Engineer: The target is a DUF1018 domain-containing protein from Thermodesulfovibrio, possibly just one domain of it.

Target sequence: MQNKGITKRQIKLIHTLKNRLGWDDLQYRMFLMENSPNFASSCLDLGEEVAESIIIKMRAEAVKKGLWQDYAKIKKYEALDGRERMATGAQLRKIEAMWKEICTVKDEKGRAKILRAMLWKKFKVSDLRFLEDYQVKKVIKMLEAMKQRSKNATNTLQAVR

Starting minibinder: NDDDEEIVRRARQRALRLALRKGISEANFERVIAVFFFDDDDDDDGLFFRYFAYAKLYYLLAQ

Analyst: All structures and outcomes here are computational predictions, with no experimental measurements behind them.

Engineer: How does the binder fare with Ile24→Leu/Arg31→Asp/Ala55→Lys?

Analyst: It ranks lower than the start, which stays the current lead. Originally, binder loop residue Ile24 rests against target Arg161, while binder Arg31 and Ala55 graze target Thr156 and Thr104, respectively. The variant cannot be placed reliably on the target, and no single replacement can take the blame.

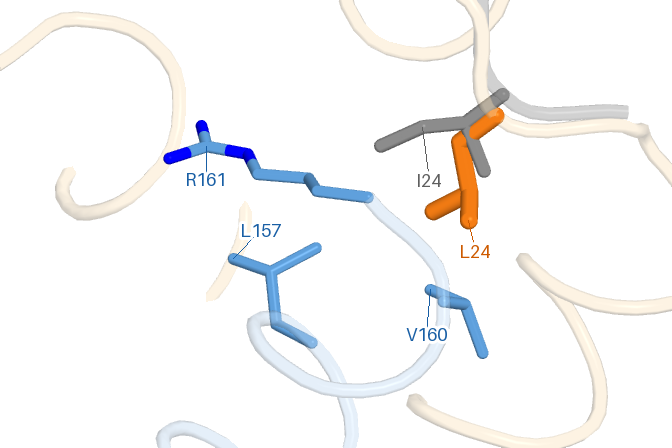
Ile24→Leu is overlaid on the earlier pose, with the old side chain gray, the new one orange, and target Leu157, Val160 and Arg161 blue. Throughout, dashed lines are the polar contacts of just the one model drawn; some don't hold up in repeat predictions, and the text doesn't count them.

Engineer: What about Asp39→Leu?

Analyst: It ranks about the same and is not kept. Binder Asp39 sits in a loop with no lasting target contact, so there may be little to lose. The variant's placement is uncertain, which leaves the leucine's role unknown.

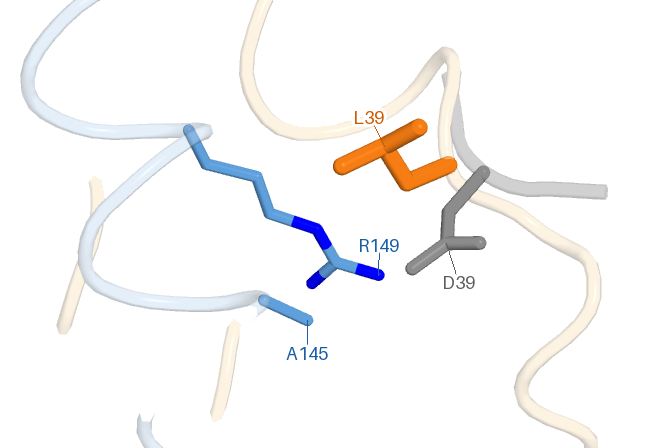
Asp39→Leu is shown with target Ala145 and Arg149.

Engineer: And Asn28→Val?

Analyst: That comes out behind in the prediction. Asn28, in the binder's second helix, lies against target Val160. Valine might seem a natural partner there, but no dependable bound arrangement emerges, so the contacts cannot explain the loss.

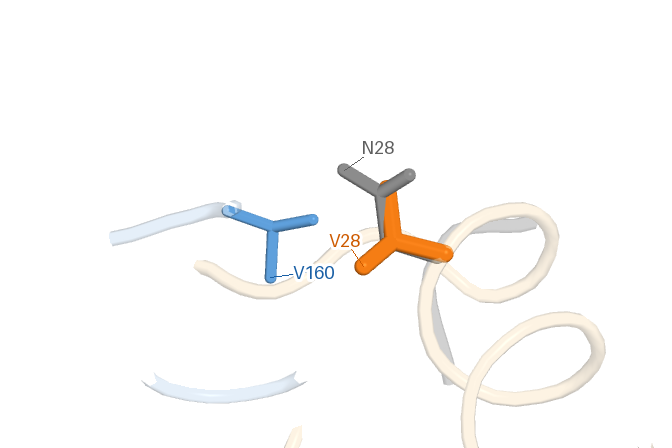
Asn28→Val is shown with target Val160.

Engineer: What does Asp43→Gly do?

Analyst: The ranking hardly moves, and the start remains the current lead. Asp43, in the binder's third helix, gives up its salt bridge to target Lys122, but binder Asp45 forms one instead. A neighboring acid can apparently cover for it.

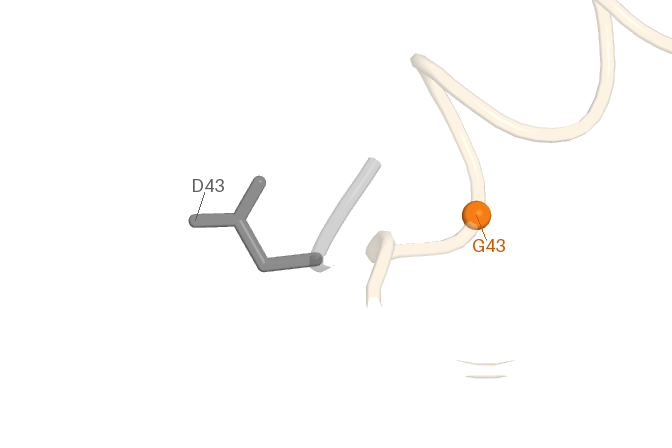
Asp43→Gly is shown with the old binder overlaid on the new pose and no target residue close enough to draw.

Engineer: How about Val35→Pro/Asp41→Tyr/Asp42→Glu?

Analyst: This variant ranks worse. Binder Val35 sits against target Asn152, Ala153 and Thr156, whereas the two loop aspartates have no regular partners. Proline may disturb the binder's second helix, but that is an inference: three residues change together, and the variant has no trustworthy placement.

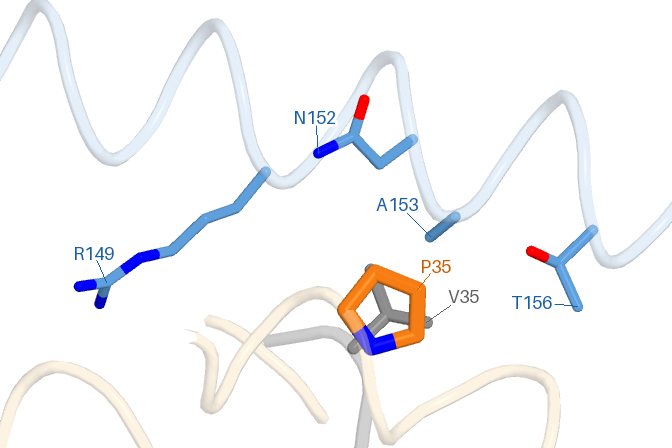
Val35→Pro is shown with target Arg149, Asn152, Ala153 and Thr156.

Engineer: What happens with Val35→Ala alone?

Analyst: It comes out about level and is not carried forward. Of valine's target partners, the smaller alanine keeps only Ala153, and binder Asp43 loses its bridge to target Lys122. New contacts may compensate: binder Val32 meets target Ala153, and binder Leu57 meets target Leu157.

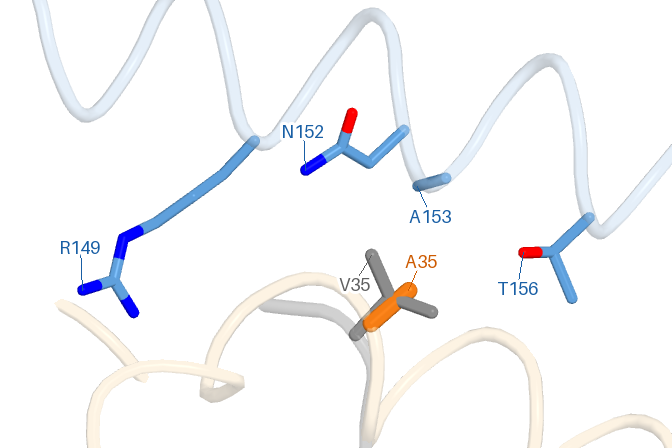
Val35→Ala is shown with target Arg149, Asn152, Ala153 and Thr156.

Engineer: And Phe52→Trp/Tyr59→Glu?

Analyst: It ranks higher and becomes the current lead. Both positions are in the binder's third helix. Tryptophan keeps phenylalanine's nonpolar contacts with target Ile102 and Met146 and adds a hydrogen bond to the Ile102 backbone, plausibly through the ring NH that phenylalanine lacks. Binder Glu59 trades tyrosine's contact with target Thr104 for a salt bridge to Lys106, a target loop residue.

Meanwhile, binder Lys56 loses its own hydrogen bond to target Ile102 and settles against target Thr104. Binder Val32 gains target Ala153, and binder Phe49 leaves target Met142. Either replacement, or both, could account for the gain.

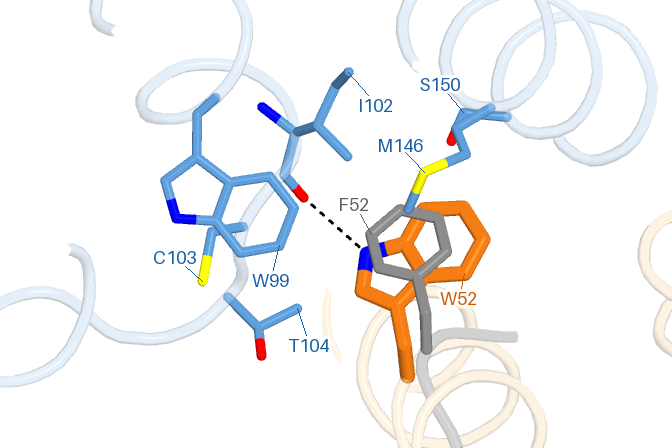
Phe52→Trp is shown with target residues including Trp99, Ile102, Met146 and Ser150.

Engineer: What does Val35→Ala do on this background?

Analyst: Here it ranks lower, so valine stays. Alanine still reaches target Asn152 and Ala153 but loses Thr156. Binder Asp45 and Trp52 gain contacts with target Lys122 and Ser150, respectively, apparently without making up the difference. Since the same replacement is neutral in the starting design, its effect seems to depend on its surroundings.

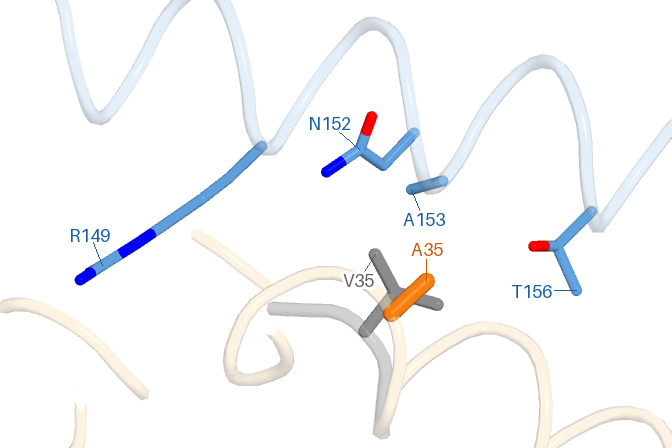
Val35→Ala appears beside target Arg149, Asn152, Ala153 and Thr156.

Engineer: How does Val32→Ile/Val35→Ala/Trp52→Phe compare?

Analyst: It ranks far worse, with no reliable bound arrangement. In the current lead, binder Val32 and Val35 together cover target Asn152, Ala153, Thr156 and Leu157, while binder Trp52 hydrogen-bonds to target Ile102. Phenylalanine's side chain cannot make that bond. Disturbing both patches at once may explain the large drop, though the individual contributions are unresolved.

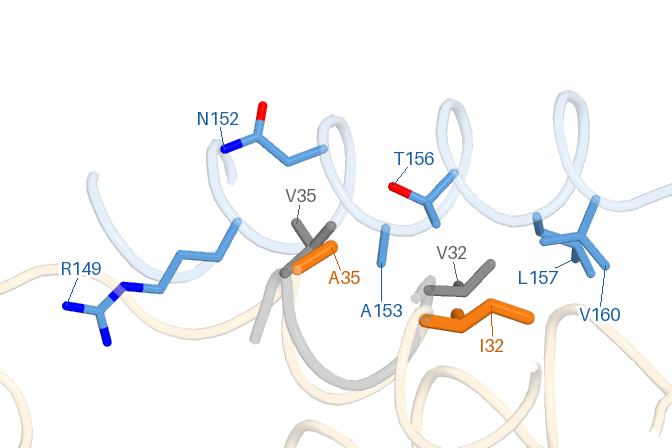
Val32→Ile/Val35→Ala is shown with target residues including Asn152, Ala153, Thr156 and Leu157.

Engineer: What about Phe48→Leu/Glu59→Lys/Leu60→Ile?

Analyst: The prediction puts it behind. Beforehand, binder Phe48 leans on target Trp99, binder Glu59 pairs with target Lys106, and binder Leu60 skims the target helix around Ala153 and Leu157. Lysine at position 59 could repel target Lys106, but the variant's placement is too uncertain to show this, and the other replacements may also matter.

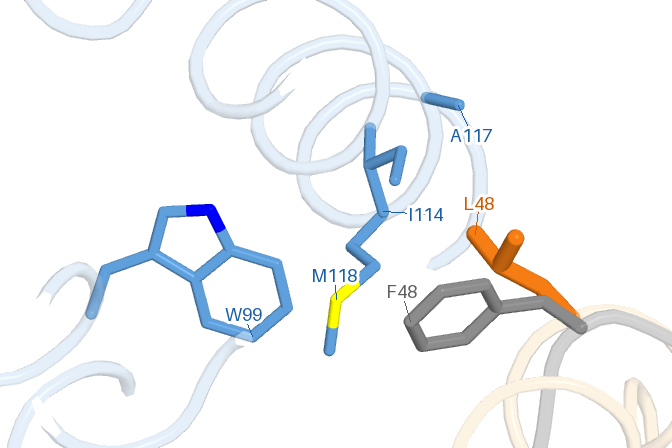
Phe48→Leu is shown with target Trp99, Ile114, Ala117 and Met118.

Engineer: And Lys56→Asn?

Analyst: It ranks lower than the current lead. The binder's long lysine lies against target Thr104, whereas the shorter asparagine only brushes target Ile102, Thr104 and Ser150. Binder Trp52 also loses its hydrogen bond to target Ile102, although binder Phe49 regains target Met142. Lysine may both fill space and help position the tryptophan one helical turn away.

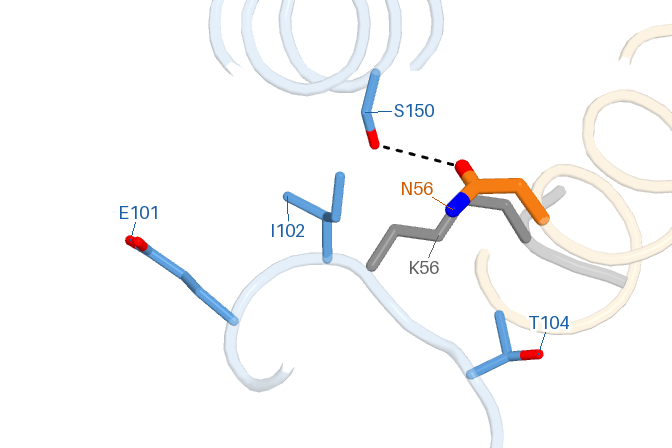
Lys56→Asn is shown with target Glu101, Ile102, Thr104 and Ser150.

Engineer: What comes of Asp4→Glu/Val35→Ala/Phe49→Leu?

Analyst: This comes out ahead, and all three replacements enter the current lead. Position 4, in the binder's first helix, has no consistent target contact before or after. Binder Ala35 keeps target Ala153 and Thr156 but drops Asn152, and binder Leu49 keeps target Arg149 but drops Met146.

Elsewhere, binder Phe38 gains target Ala145 and Gln148, and binder Trp52 reaches target Arg149. The smaller side chains may let other residues settle against this target helix, but no replacement can be credited individually.

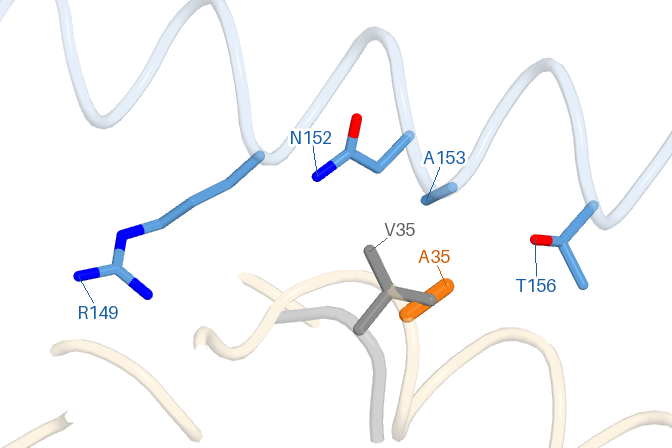
Val35→Ala is drawn with target Arg149, Asn152, Ala153 and Thr156.

Engineer: How does Tyr51→Thr fare?

Analyst: It ranks better and becomes the current lead. Neither side chain at this third-helix position holds a target contact. The new interaction is elsewhere, a salt bridge from binder Glu4 to target Lys121. Removing the bulky ring might shift how the binder's helices sit, but the contacts do not establish a mechanism.

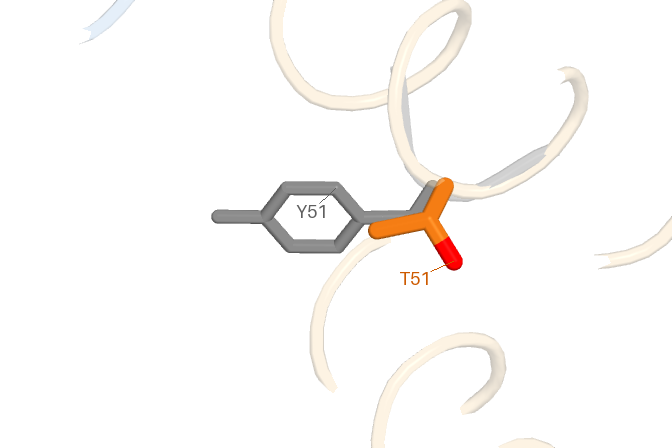
Tyr51→Thr is shown with no target residue near enough to draw.

Engineer: And Leu61→Phe?

Analyst: That ranks far lower. Both residues, near the end of the binder's third helix, contact target Leu157, and binder Ile24 now joins in. However, binder Ala35 loses target Thr156, and binder Phe38 loses target Gln148 and Arg149. The larger, rigid ring may tilt the binder away from other parts of the same target helix.

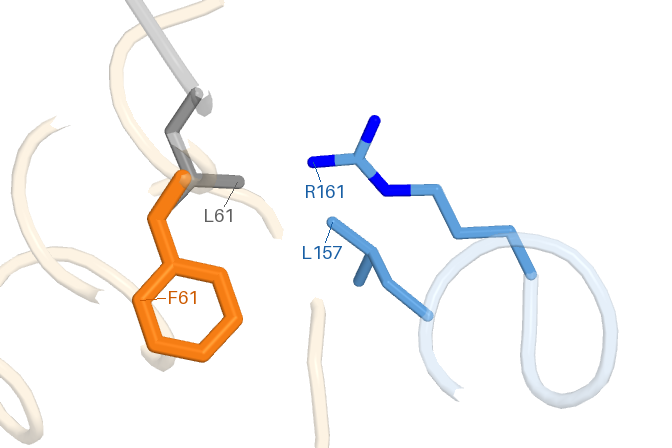
Leu61→Phe is shown with target Leu157 and Arg161.

Engineer: What about Phe37→Gly/Asp43→Gly/Arg50→Met?

Analyst: It comes out behind. Binder loop position 37 only grazes target Arg149 either way, and positions 43 and 50 have no stable target partners. Yet binder Phe38 loses target Gln148, binder Asp41 loses its salt bridge to target Arg149, and binder Phe48 loses target Met146. A backbone hydrogen bond between binder Asp44 and target Lys121, plus contact between binder Leu60 and target Thr154, apparently falls short of compensating.

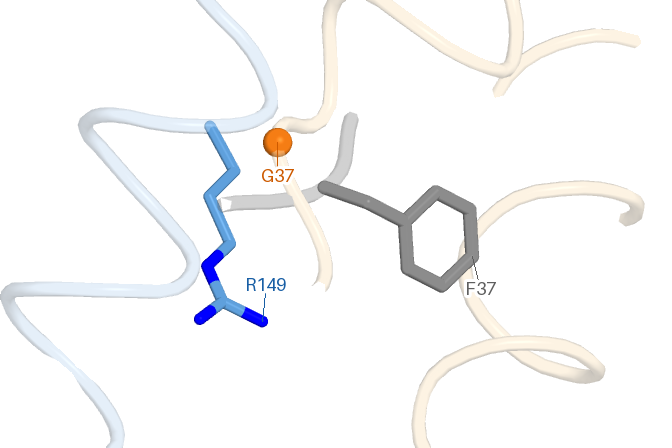
Phe37→Gly is shown with target Arg149.

Engineer: How does Phe37→Gly/Ala55→Asn do?

Analyst: It also ranks worse. Binder position 55 touches target Thr104 as either alanine or asparagine, and position 37 stays marginal to target Arg149. The same contacts of binder Phe38, Asp41 and Phe48 disappear, which casts suspicion on the shared glycine.

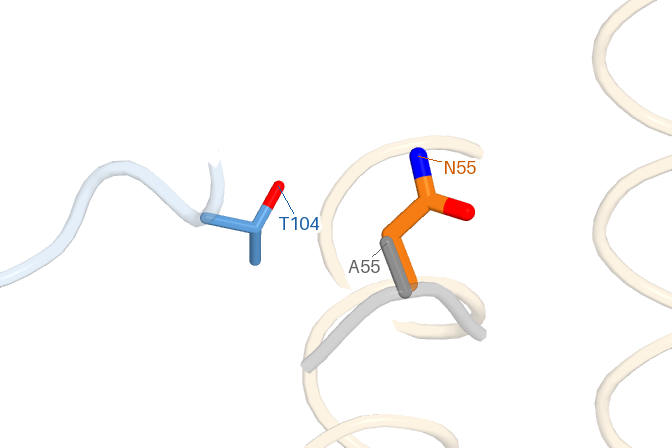
Ala55→Asn is shown with target Thr104.

Engineer: And Ile24→Leu/Phe37→Gly?

Analyst: The variant ranks lower. Binder Ile24 only skims target Leu157 and Arg161, while leucine makes fuller contact with target Leu157 and Val160. Binder Gly37 still brushes target Arg149, but the same losses recur at binder Phe38, Asp41 and Phe48. Glycine's flexibility probably unsettles the loop, although that replacement never appears alone.

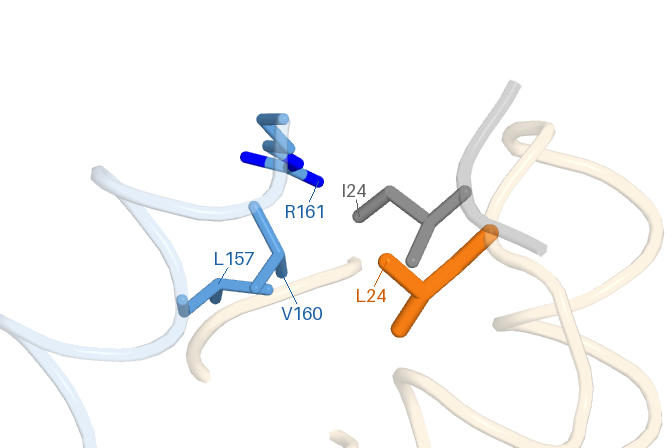
Ile24→Leu is shown with target Leu157, Val160 and Arg161.

Engineer: What does Leu20→Arg change?

Analyst: The ranking is essentially unchanged, and the current lead stands. Neither residue at this first-helix position engages the target consistently, which may be why the added charge is tolerated.

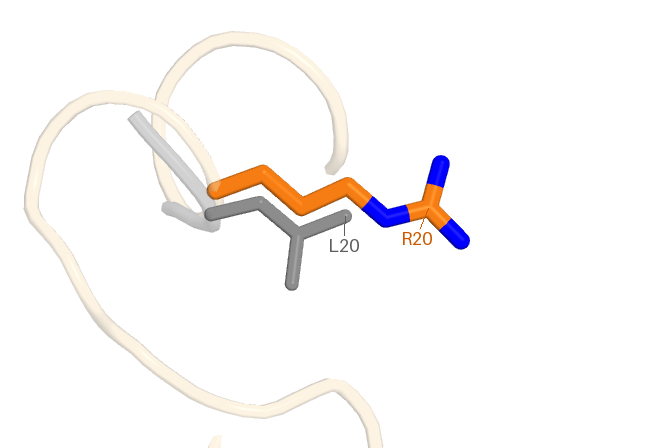
Leu20→Arg is shown with no target residue within drawing distance.

Engineer: And Leu20→Arg/Ala55→Asn?

Analyst: It ranks about level too and is not kept. Binder Arg20 stays off the interface, and binder Asn55 preserves alanine's contact with target Thr104. That tolerance further suggests that the glycine causes the drop with Phe37→Gly/Ala55→Asn.

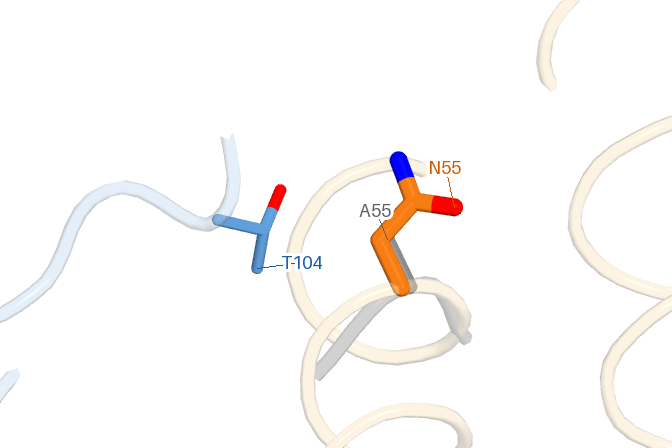
Ala55→Asn appears beside target Thr104.

Engineer: Which design ranks highest overall?

Analyst: The one carrying Asp4→Glu/Val35→Ala/Phe49→Leu/Tyr51→Thr/Phe52→Trp/Tyr59→Glu. It ranks far better than the start, and its interface is predicted with confidence.

Final sequence: NDDEEEIVRRARQRALRLALRKGISEANFERVIAAFFFDDDDDDDGLFLRTWAYAKLYELLAQ

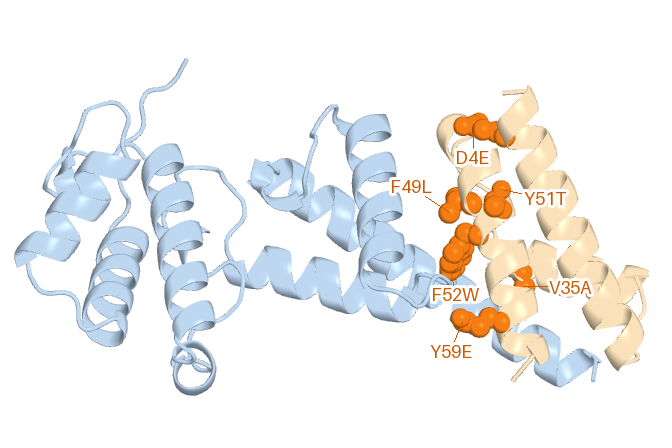
The final complex shows the target in pale blue and the binder in pale orange, with side chains that differ from the start as orange spheres.

Engineer: What does this target want from a binder?

Analyst: The predictions favor a close-fitting, largely nonpolar interface edged with acids. Binder Trp52 supplies a large ring against target Ile102, Met146, Arg149 and Ser150, plus a hydrogen bond to the target backbone. A long Lys56 beside it meets target Thr104. Along the target helix from Asn152 to Val160, the favored binder residues are Asn28 and the modestly sized nonpolar Val32, Ala35, Leu57 and Leu61, though alanine at 35 comes out ahead only alongside Glu4 and Leu49. Binder Phe36, Phe38, Phe48 and Leu49 cover the stretch around target Met146 and Arg149.

At the edges, binder Glu4, Asp41, Asp45 and Glu59 pair with target Lys121, Arg149, Lys122 and Lys106, respectively. Away from direct contact, threonine is favored over tyrosine at binder position 51.

In the binder, the predictions argue against phenylalanine at 61, asparagine at 56 and valine at 28. Glycine at 37 is consistently suspect, while proline at 35 and lysine at 59 are more tentative cautions, each seen in only one combined variant.